The nanobody covered a mostly helical surface of an ATP-cone domain-containing protein from Candidatus Woesebacteria, where alanine, valine and leucine side chains lay among charged and polar ones.

Target sequence: MGILRVKKKDGSEEDFDKGKITAGVIKSGASEEEAEKVVQEVEIWANTVEGGVVSTDEIAAKVVESLLGVNLKASTSFEEYRKTKTSESN

Starting nanobody: QVQLQESGGGLVQAGGSLRLSCAASGNVDRILVMGWYRQAPGKEREFVAAIARSGRTKYADSVKGRFTISRDNAKNTVYLQMNSLKPEDTAVYYCASLGGEYWGQGTQVTVSS

Folding the sequences together gives this model.
Amino acid sequence: MGILRVKKKDGSEEDFDKGKITAGVIKSGASEEEAEKVVQEVEIWANTVEGGVVSTDEIAAKVVESLLGVNLKASTSFEEYRKTKTSESN
Amino acid sequence: QVQLQESGGGLVQAGGSLRLSCAASGNVDRILVMGWYRQAPGKEREFVAAIARSGRTKYADSVKGRFTISRDNAKNTVYLQMNSLKPEDTAVYYCASLGGEYWGQGTQVTVSS
Repeated sequence: MGILRVKKKDGSEEDFDKGKITAGVIKSGASEEEAEKVVQEVEIWANTVEGGVVSTDEIAAKVVESLLGVNLKASTSFEEYRKTKTSESN
Repeated sequence: QVQLQESGGGLVQAGGSLRLSCAASGNVDRILVMGWYRQAPGKEREFVAAIARSGRTKYADSVKGRFTISRDNAKNTVYLQMNSLKPEDTAVYYCASLGGEYWGQGTQVTVSS
């Protein structure tokens, strides 16, 4: 297992932070148990990515897809928030 | 810009089947999850089924085992196979992206006794 990096929209990189994903998923209305399942799926997927770098957009897509299977309302809320931020940031 | 176009609605007897299609055009790469909602007269719009690009699905409890959602990513088209239809399934069926950014105009499904 290598060190996993996240490439942000401005081109900068940071370490993969499960806590940020957990917080965002809970903010969308998921339970702690549901958030744990989502984070596990995202982390497993991210560790399969060749090169060890994933984008914030790729992470968000995996979160939405994982939430769809466990909490539809949270999946919808996460996607609504994501689209609003993308539109505002241009 | 994304446009969603439903087809396949109609009149069918109870116990029958229909297959709805939703063709997406435009900047379709923006759509992660597509789904179906329905609205019966005098009722609120309700979720029916959704499918992600990966093929992961979610169904409302009222349609599990009777409805199957599927997608053809090459055609950017989502299908709803509706079997064992009941009068309670009568509604306008809307195709939509998850999060509500894009909606079709709806297709009428009427199930007679």

All structures and binding outcomes here were computed, not measured. Each trial mutated the incumbent, meaning the best design so far. Residues are numbered sequentially along each chain, not by an antibody scheme, and CDR1, CDR2 and CDR3 are the binder's variable loops.

## Trial 1

In the R56S/L98I variant, the predicted interaction with the target was greatly weakened. In CDR2, R56 had formed a salt bridge with target E41 and a hydrogen bond to the target E65 backbone, while L98 in CDR3 had rested against target S75 and T76. The variant could not be placed reliably, and neither mutation could be blamed alone.

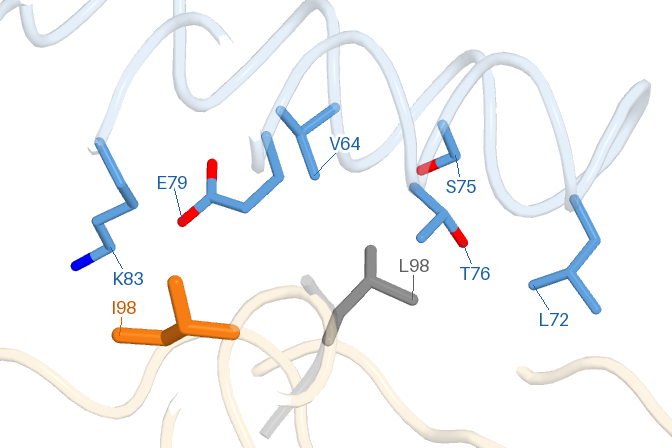
L98I on the incumbent's pose, with the old side chain gray, the new one orange, and target residues including S75 and T76 blue. Here and below, any dashes link polar atoms that lie close in one sampled model; the text goes by what most predictions agree on, which may be fewer bonds.

## Trial 2

Compared with the incumbent, I51F and S54T in CDR2 produced looser predicted binding. Position 51 made no consistent target contact as either residue. T54 kept serine's hydrogen bond to target E65 and added packing there, while binder A50 settled against target L68. These added contacts did not explain the decline.

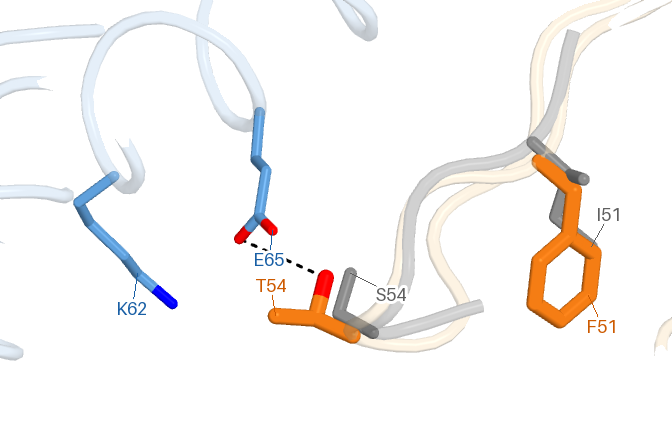
S54T and I51F, shown with target K62 and E65.

## Trial 3

When A52P and R56K were modeled in CDR2, the complex was destabilized. Proline lay against target E65, as alanine had. Lysine kept the positive charge but lost arginine's bonds to target E41 and E65, only grazing L68, and binder V33 lost its packing on that leucine. Charge alone may therefore have been insufficient at position 56.

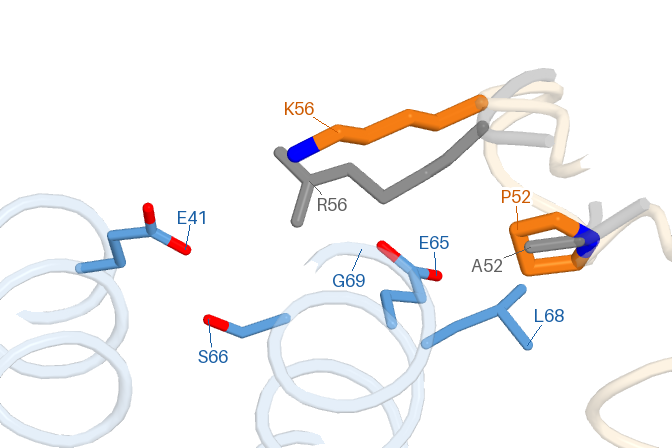
R56K and A52P, with target E41, E65 and L68.

## Trial 4

The L98D/G99P variant's predicted binding fell far below the incumbent's. In CDR3, L98 had contacted target S75 and T76, and G99 had skimmed target T76, E79 and E80. No dependable pose emerged. Those glutamates may have repelled aspartate, or proline may have constrained the loop.

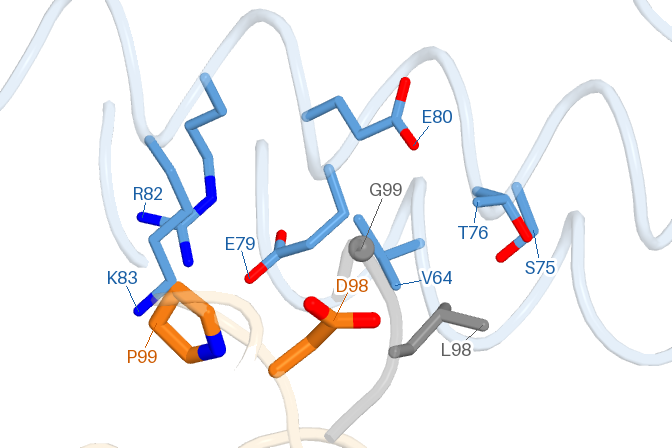
L98D and G99P on the incumbent's pose, with target S75, T76, E79 and E80.

## Trial 5

With K58M and L98S in place, the binder was predicted to underperform the incumbent by a wide margin. K58 in CDR2 had leaned on target L68, and L98 on target S75 and T76. The new contacts were uncertain, but serine offered much less packing surface than leucine.

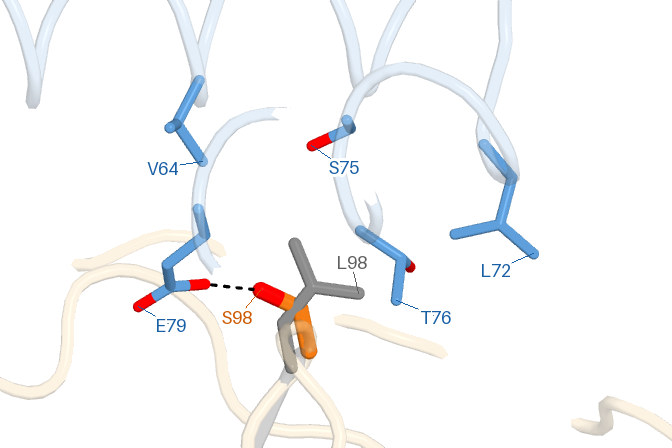
L98S, with target S75, T76 and E79.

## Trial 6

Per the model, L98A and E101Q in CDR3 probably impaired recognition severely. E101 had packed against target K83 and formed a salt bridge with it. No convincing complex emerged, plausibly because the pair removed both that negative charge and most of leucine's bulk.

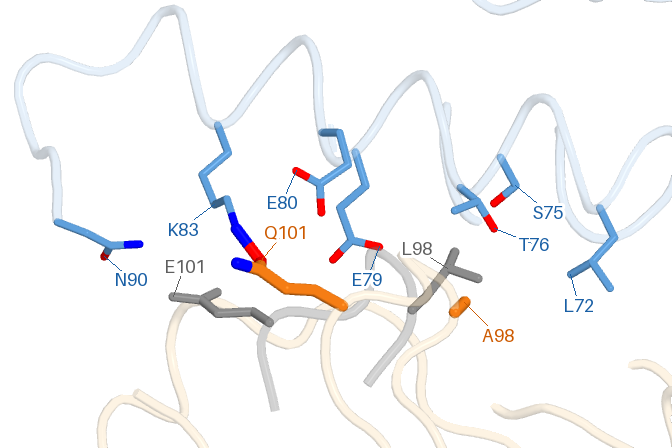
L98A and E101Q, with target S75, T76 and K83.

## Trial 7

In the V33F/R56F variant, the computed interaction was much weaker. V33 in CDR1 had sat against target L68. Although the variant's position was unresolved, a ring at 33 may have crowded that spot, and a ring at 56 could not replace arginine's salt bridge to target E41.

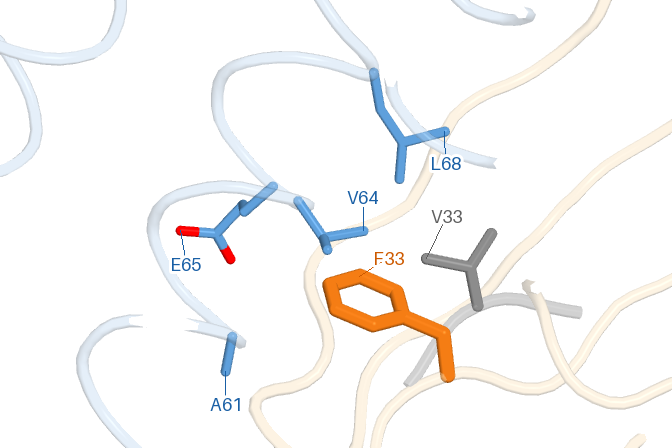
V33F, with target V64, E65 and L68.

## Trial 8

R30I in CDR1 and A50S in CDR2 produced far looser predicted binding than the incumbent's. R30 had only brushed target K83, and A50 target L68. The variant had no reliable placement, and such light contacts did not explain so large a loss.

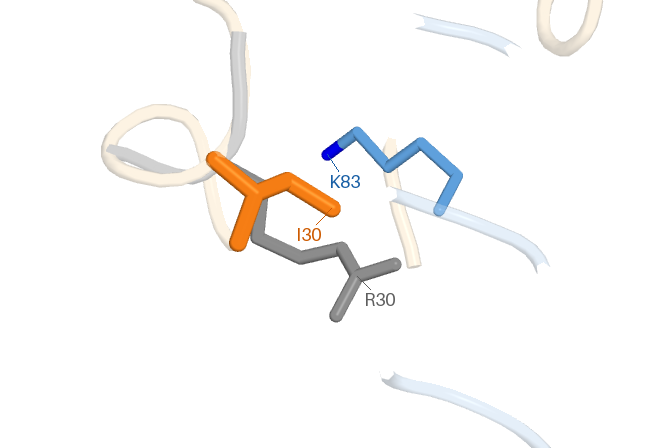
R30I on the incumbent's pose, with target K83.

## Trial 9

When L98Y and G99H were modeled, the complex was strongly destabilized. Two rings replaced leucine and glycine where CDR3 had met the target helix bearing S75 and T76. Crowding was a plausible cause, though no trustworthy pose was available to show it.

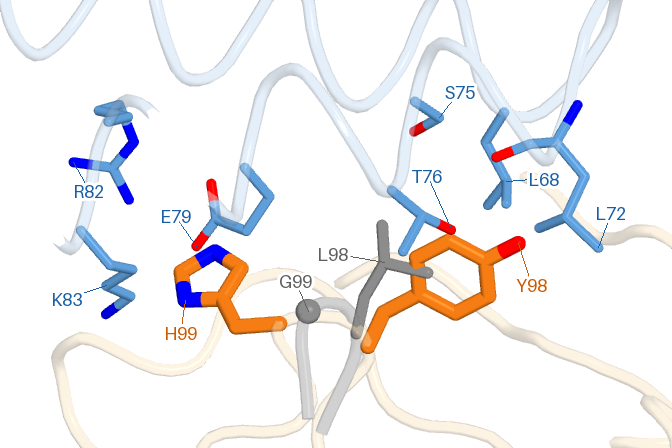
L98Y and G99H on the incumbent's pose, with target S75, T76 and E79.

## Trial 10

The R56Q/G99S variant underperformed the incumbent in predicted binding. Q56 lay against target L68, without arginine's bonds to E41 and E65. S99 packed against target E79 and K83, where glycine had made only glancing contacts. The extra packing apparently did not repay the lost polar bonds.

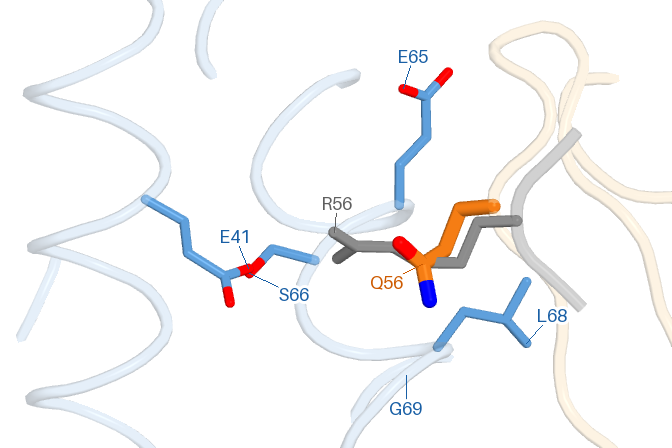
R56Q, with target E41, E65 and L68.

## Trial 11

With L32K and L98K in place, the modeled binder appeared to fall far short of the incumbent. L32 in CDR1 had covered target A61 and V64, a nonpolar patch where burying a charge would probably be costly. The leucine facing target S75 and T76 was also gone, and neither lysine's contacts could be assigned.

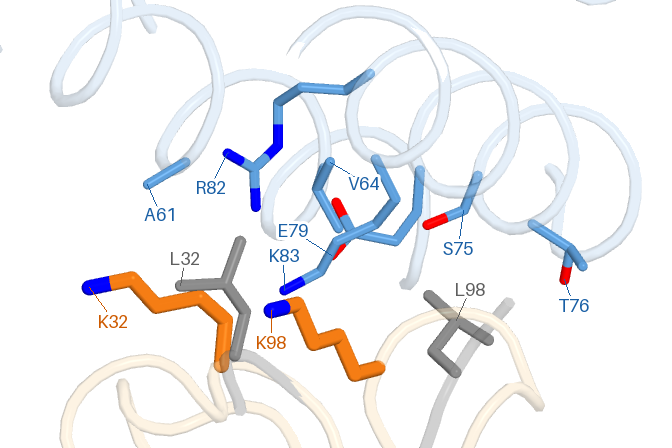
L32K and L98K on the incumbent's pose, with target A61, V64, S75 and T76.

## Trial 12

Per the model, R53I and K58I in CDR2 probably impaired recognition. Position 53 lost its faint contact with target E65, while I58 still packed against target L68. Removing two positive charges near an acidic part of the target may have mattered. The starting nanobody remained the incumbent.

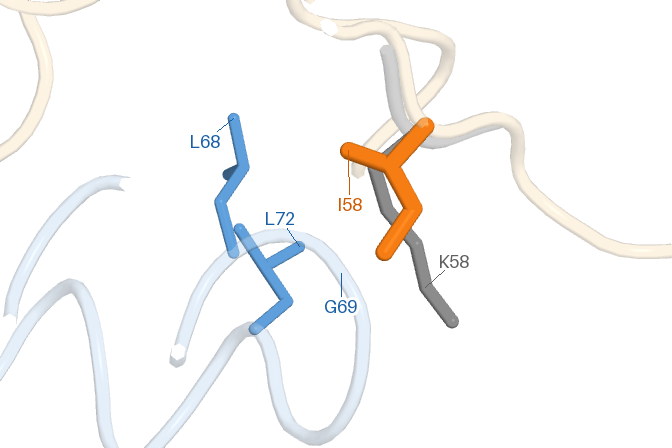
K58I, with target L68, G69 and L72.

## Trial 13

In the K58R/E101D variant, the predicted interaction was strengthened. Where lysine had simply rested on target L68, arginine also hydrogen-bonded to its backbone and reached target L72. The shorter D101 lost packing on target K83 but kept the salt bridge. Arginine's broad, hydrogen-bonding tip offered a likely explanation, although it was not tested alone. Both mutations were carried forward.

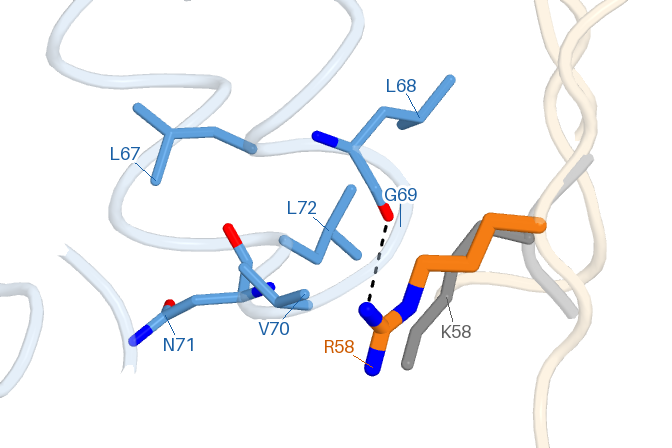
K58R, with target L68, G69 and L72.

## Trial 14

R30Q and L32F in CDR1 produced tighter predicted binding than the incumbent's. In that design, L32 had contacted target A61, V64, E65 and R82. F32 lay against target A60, A61 and R82, its flat ring perhaps suiting the small alanines and arginine's long side chain.

Position 30 made only light contacts before and after. Elsewhere, binder A50 and R56 gained packing on target L68 and E65, respectively. Both mutations were kept.

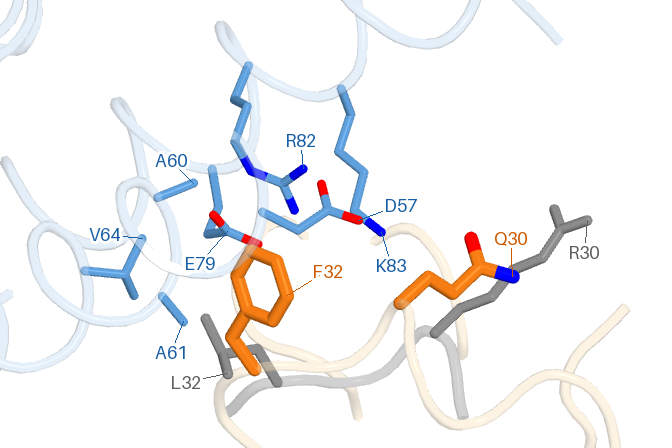
L32F and R30Q, with target A60, A61 and R82.

## Trial 15

When Q30R and F32Y were modeled, the complex was destabilized. Tyrosine retained phenylalanine's partners, R30 gained a hydrogen bond from its backbone to target R82, and binder R58 regained an intermittent contact with target L72. These contacts did not account for the loss, though tyrosine's hydroxyl may have suited the alanine patch poorly. The incumbent stayed.

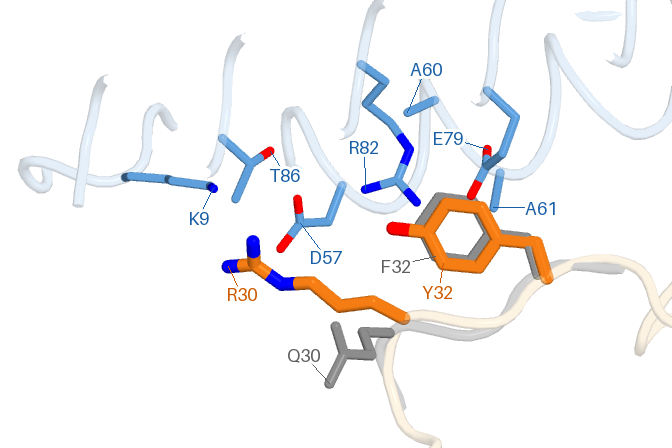
F32Y and Q30R, with target D57, A60, A61 and R82.

## Trial 16

The R58W/L98K variant's predicted binding lagged far behind the incumbent's. R58 had gripped target L68 through packing and a hydrogen bond, and L98 had lain across target S75, T76 and E79. No clear binding arrangement remained. Tryptophan may have fitted poorly, but every earlier pair replacing L98 had fared similarly.

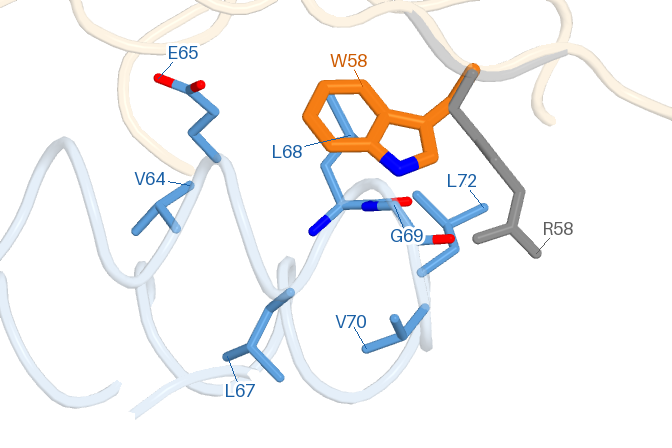
R58W on the incumbent's pose, with target L68 and L72.

## Trial 17

With V28T in CDR1 and S54G in CDR2, the binder was predicted to outbind the incumbent. Position 28 had no lasting target contact before or after, and glycine gave up serine's hydrogen bond to target E65. The new contacts lay elsewhere: binder Q30 hydrogen-bonded to target D57 and R82 through its side chain, and to R82 through its backbone. The loops may have settled differently. Both mutations were retained.

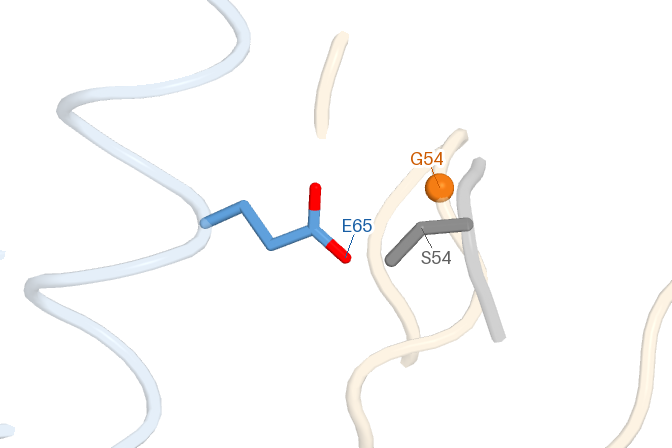
S54G, with target E65.

## Trial 18

Per the model, G55R in CDR2 and G99P in CDR3 probably impaired recognition greatly. G55 had lightly touched target E65, and G99 target T76, E79 and E80. The variant could not be positioned with confidence. Glycine permits backbone shapes that other residues resist, so either loop may have been distorted. Neither mutation was kept.

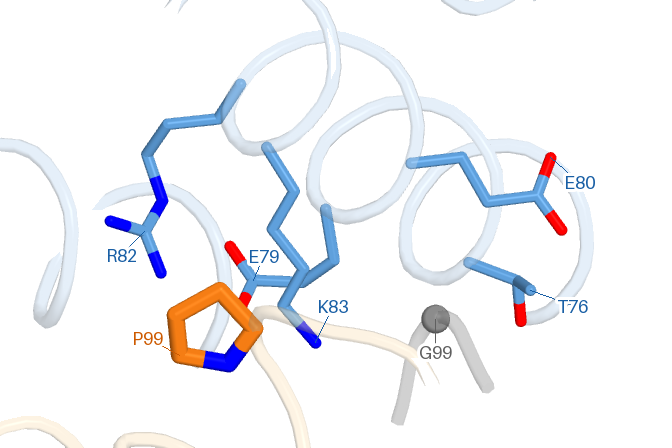
G99P on the incumbent's pose, with target T76, E79 and E80.

## The final design

The best design came from trial 17 and carried V28T, R30Q, L32F, S54G, K58R and E101D. Its predicted binding was far better than the starting nanobody's, and its interface was modeled with confidence.

Final nanobody: QVQLQESGGGLVQAGGSLRLSCAASGNTDQIFVMGWYRQAPGKEREFVAAIARGGRTRYADSVKGRFTISRDNAKNTVYLQMNSLKPEDTAVYYCASLGGDYWGQGTQVTVSS

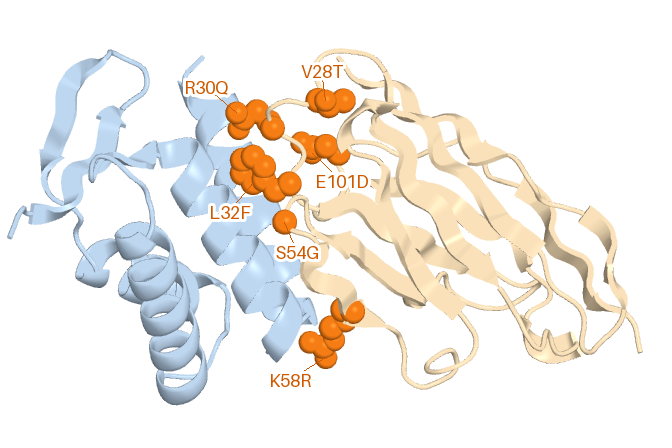
The whole final complex, with the target pale blue, the binder pale orange, and side chains that differ from the start as orange spheres.

## What this target wants

The predictions favored nonpolar packing along the target's helices. Binder F32 covered target D57, A60, A61, V64 and R82, while binder V33, A50, A52 and framework F47 met target V64, L68, E65 and L72, respectively. Leucine appeared to suit binder position 58's counterpart in CDR3, position 98, against target S75, T76 and E79. Every variant replacing L98, even with isoleucine, fared far worse, although each also carried a second mutation.

Around that packing, the predictions favored specific polar partners: arginine at 56 for target E41, arginine at 58 for the target L68 backbone, an acid at 101 for target K83, and glutamine at 30 for target D57 and R82. The hydrogen bond from binder position 54 was dispensable.

With the caution that all mutations came in pairs, the predictions argued against replacing binder R56 or L98, putting lysine or tyrosine at 32, placing a bulky ring at 33 or 58, and giving up glycine at 99.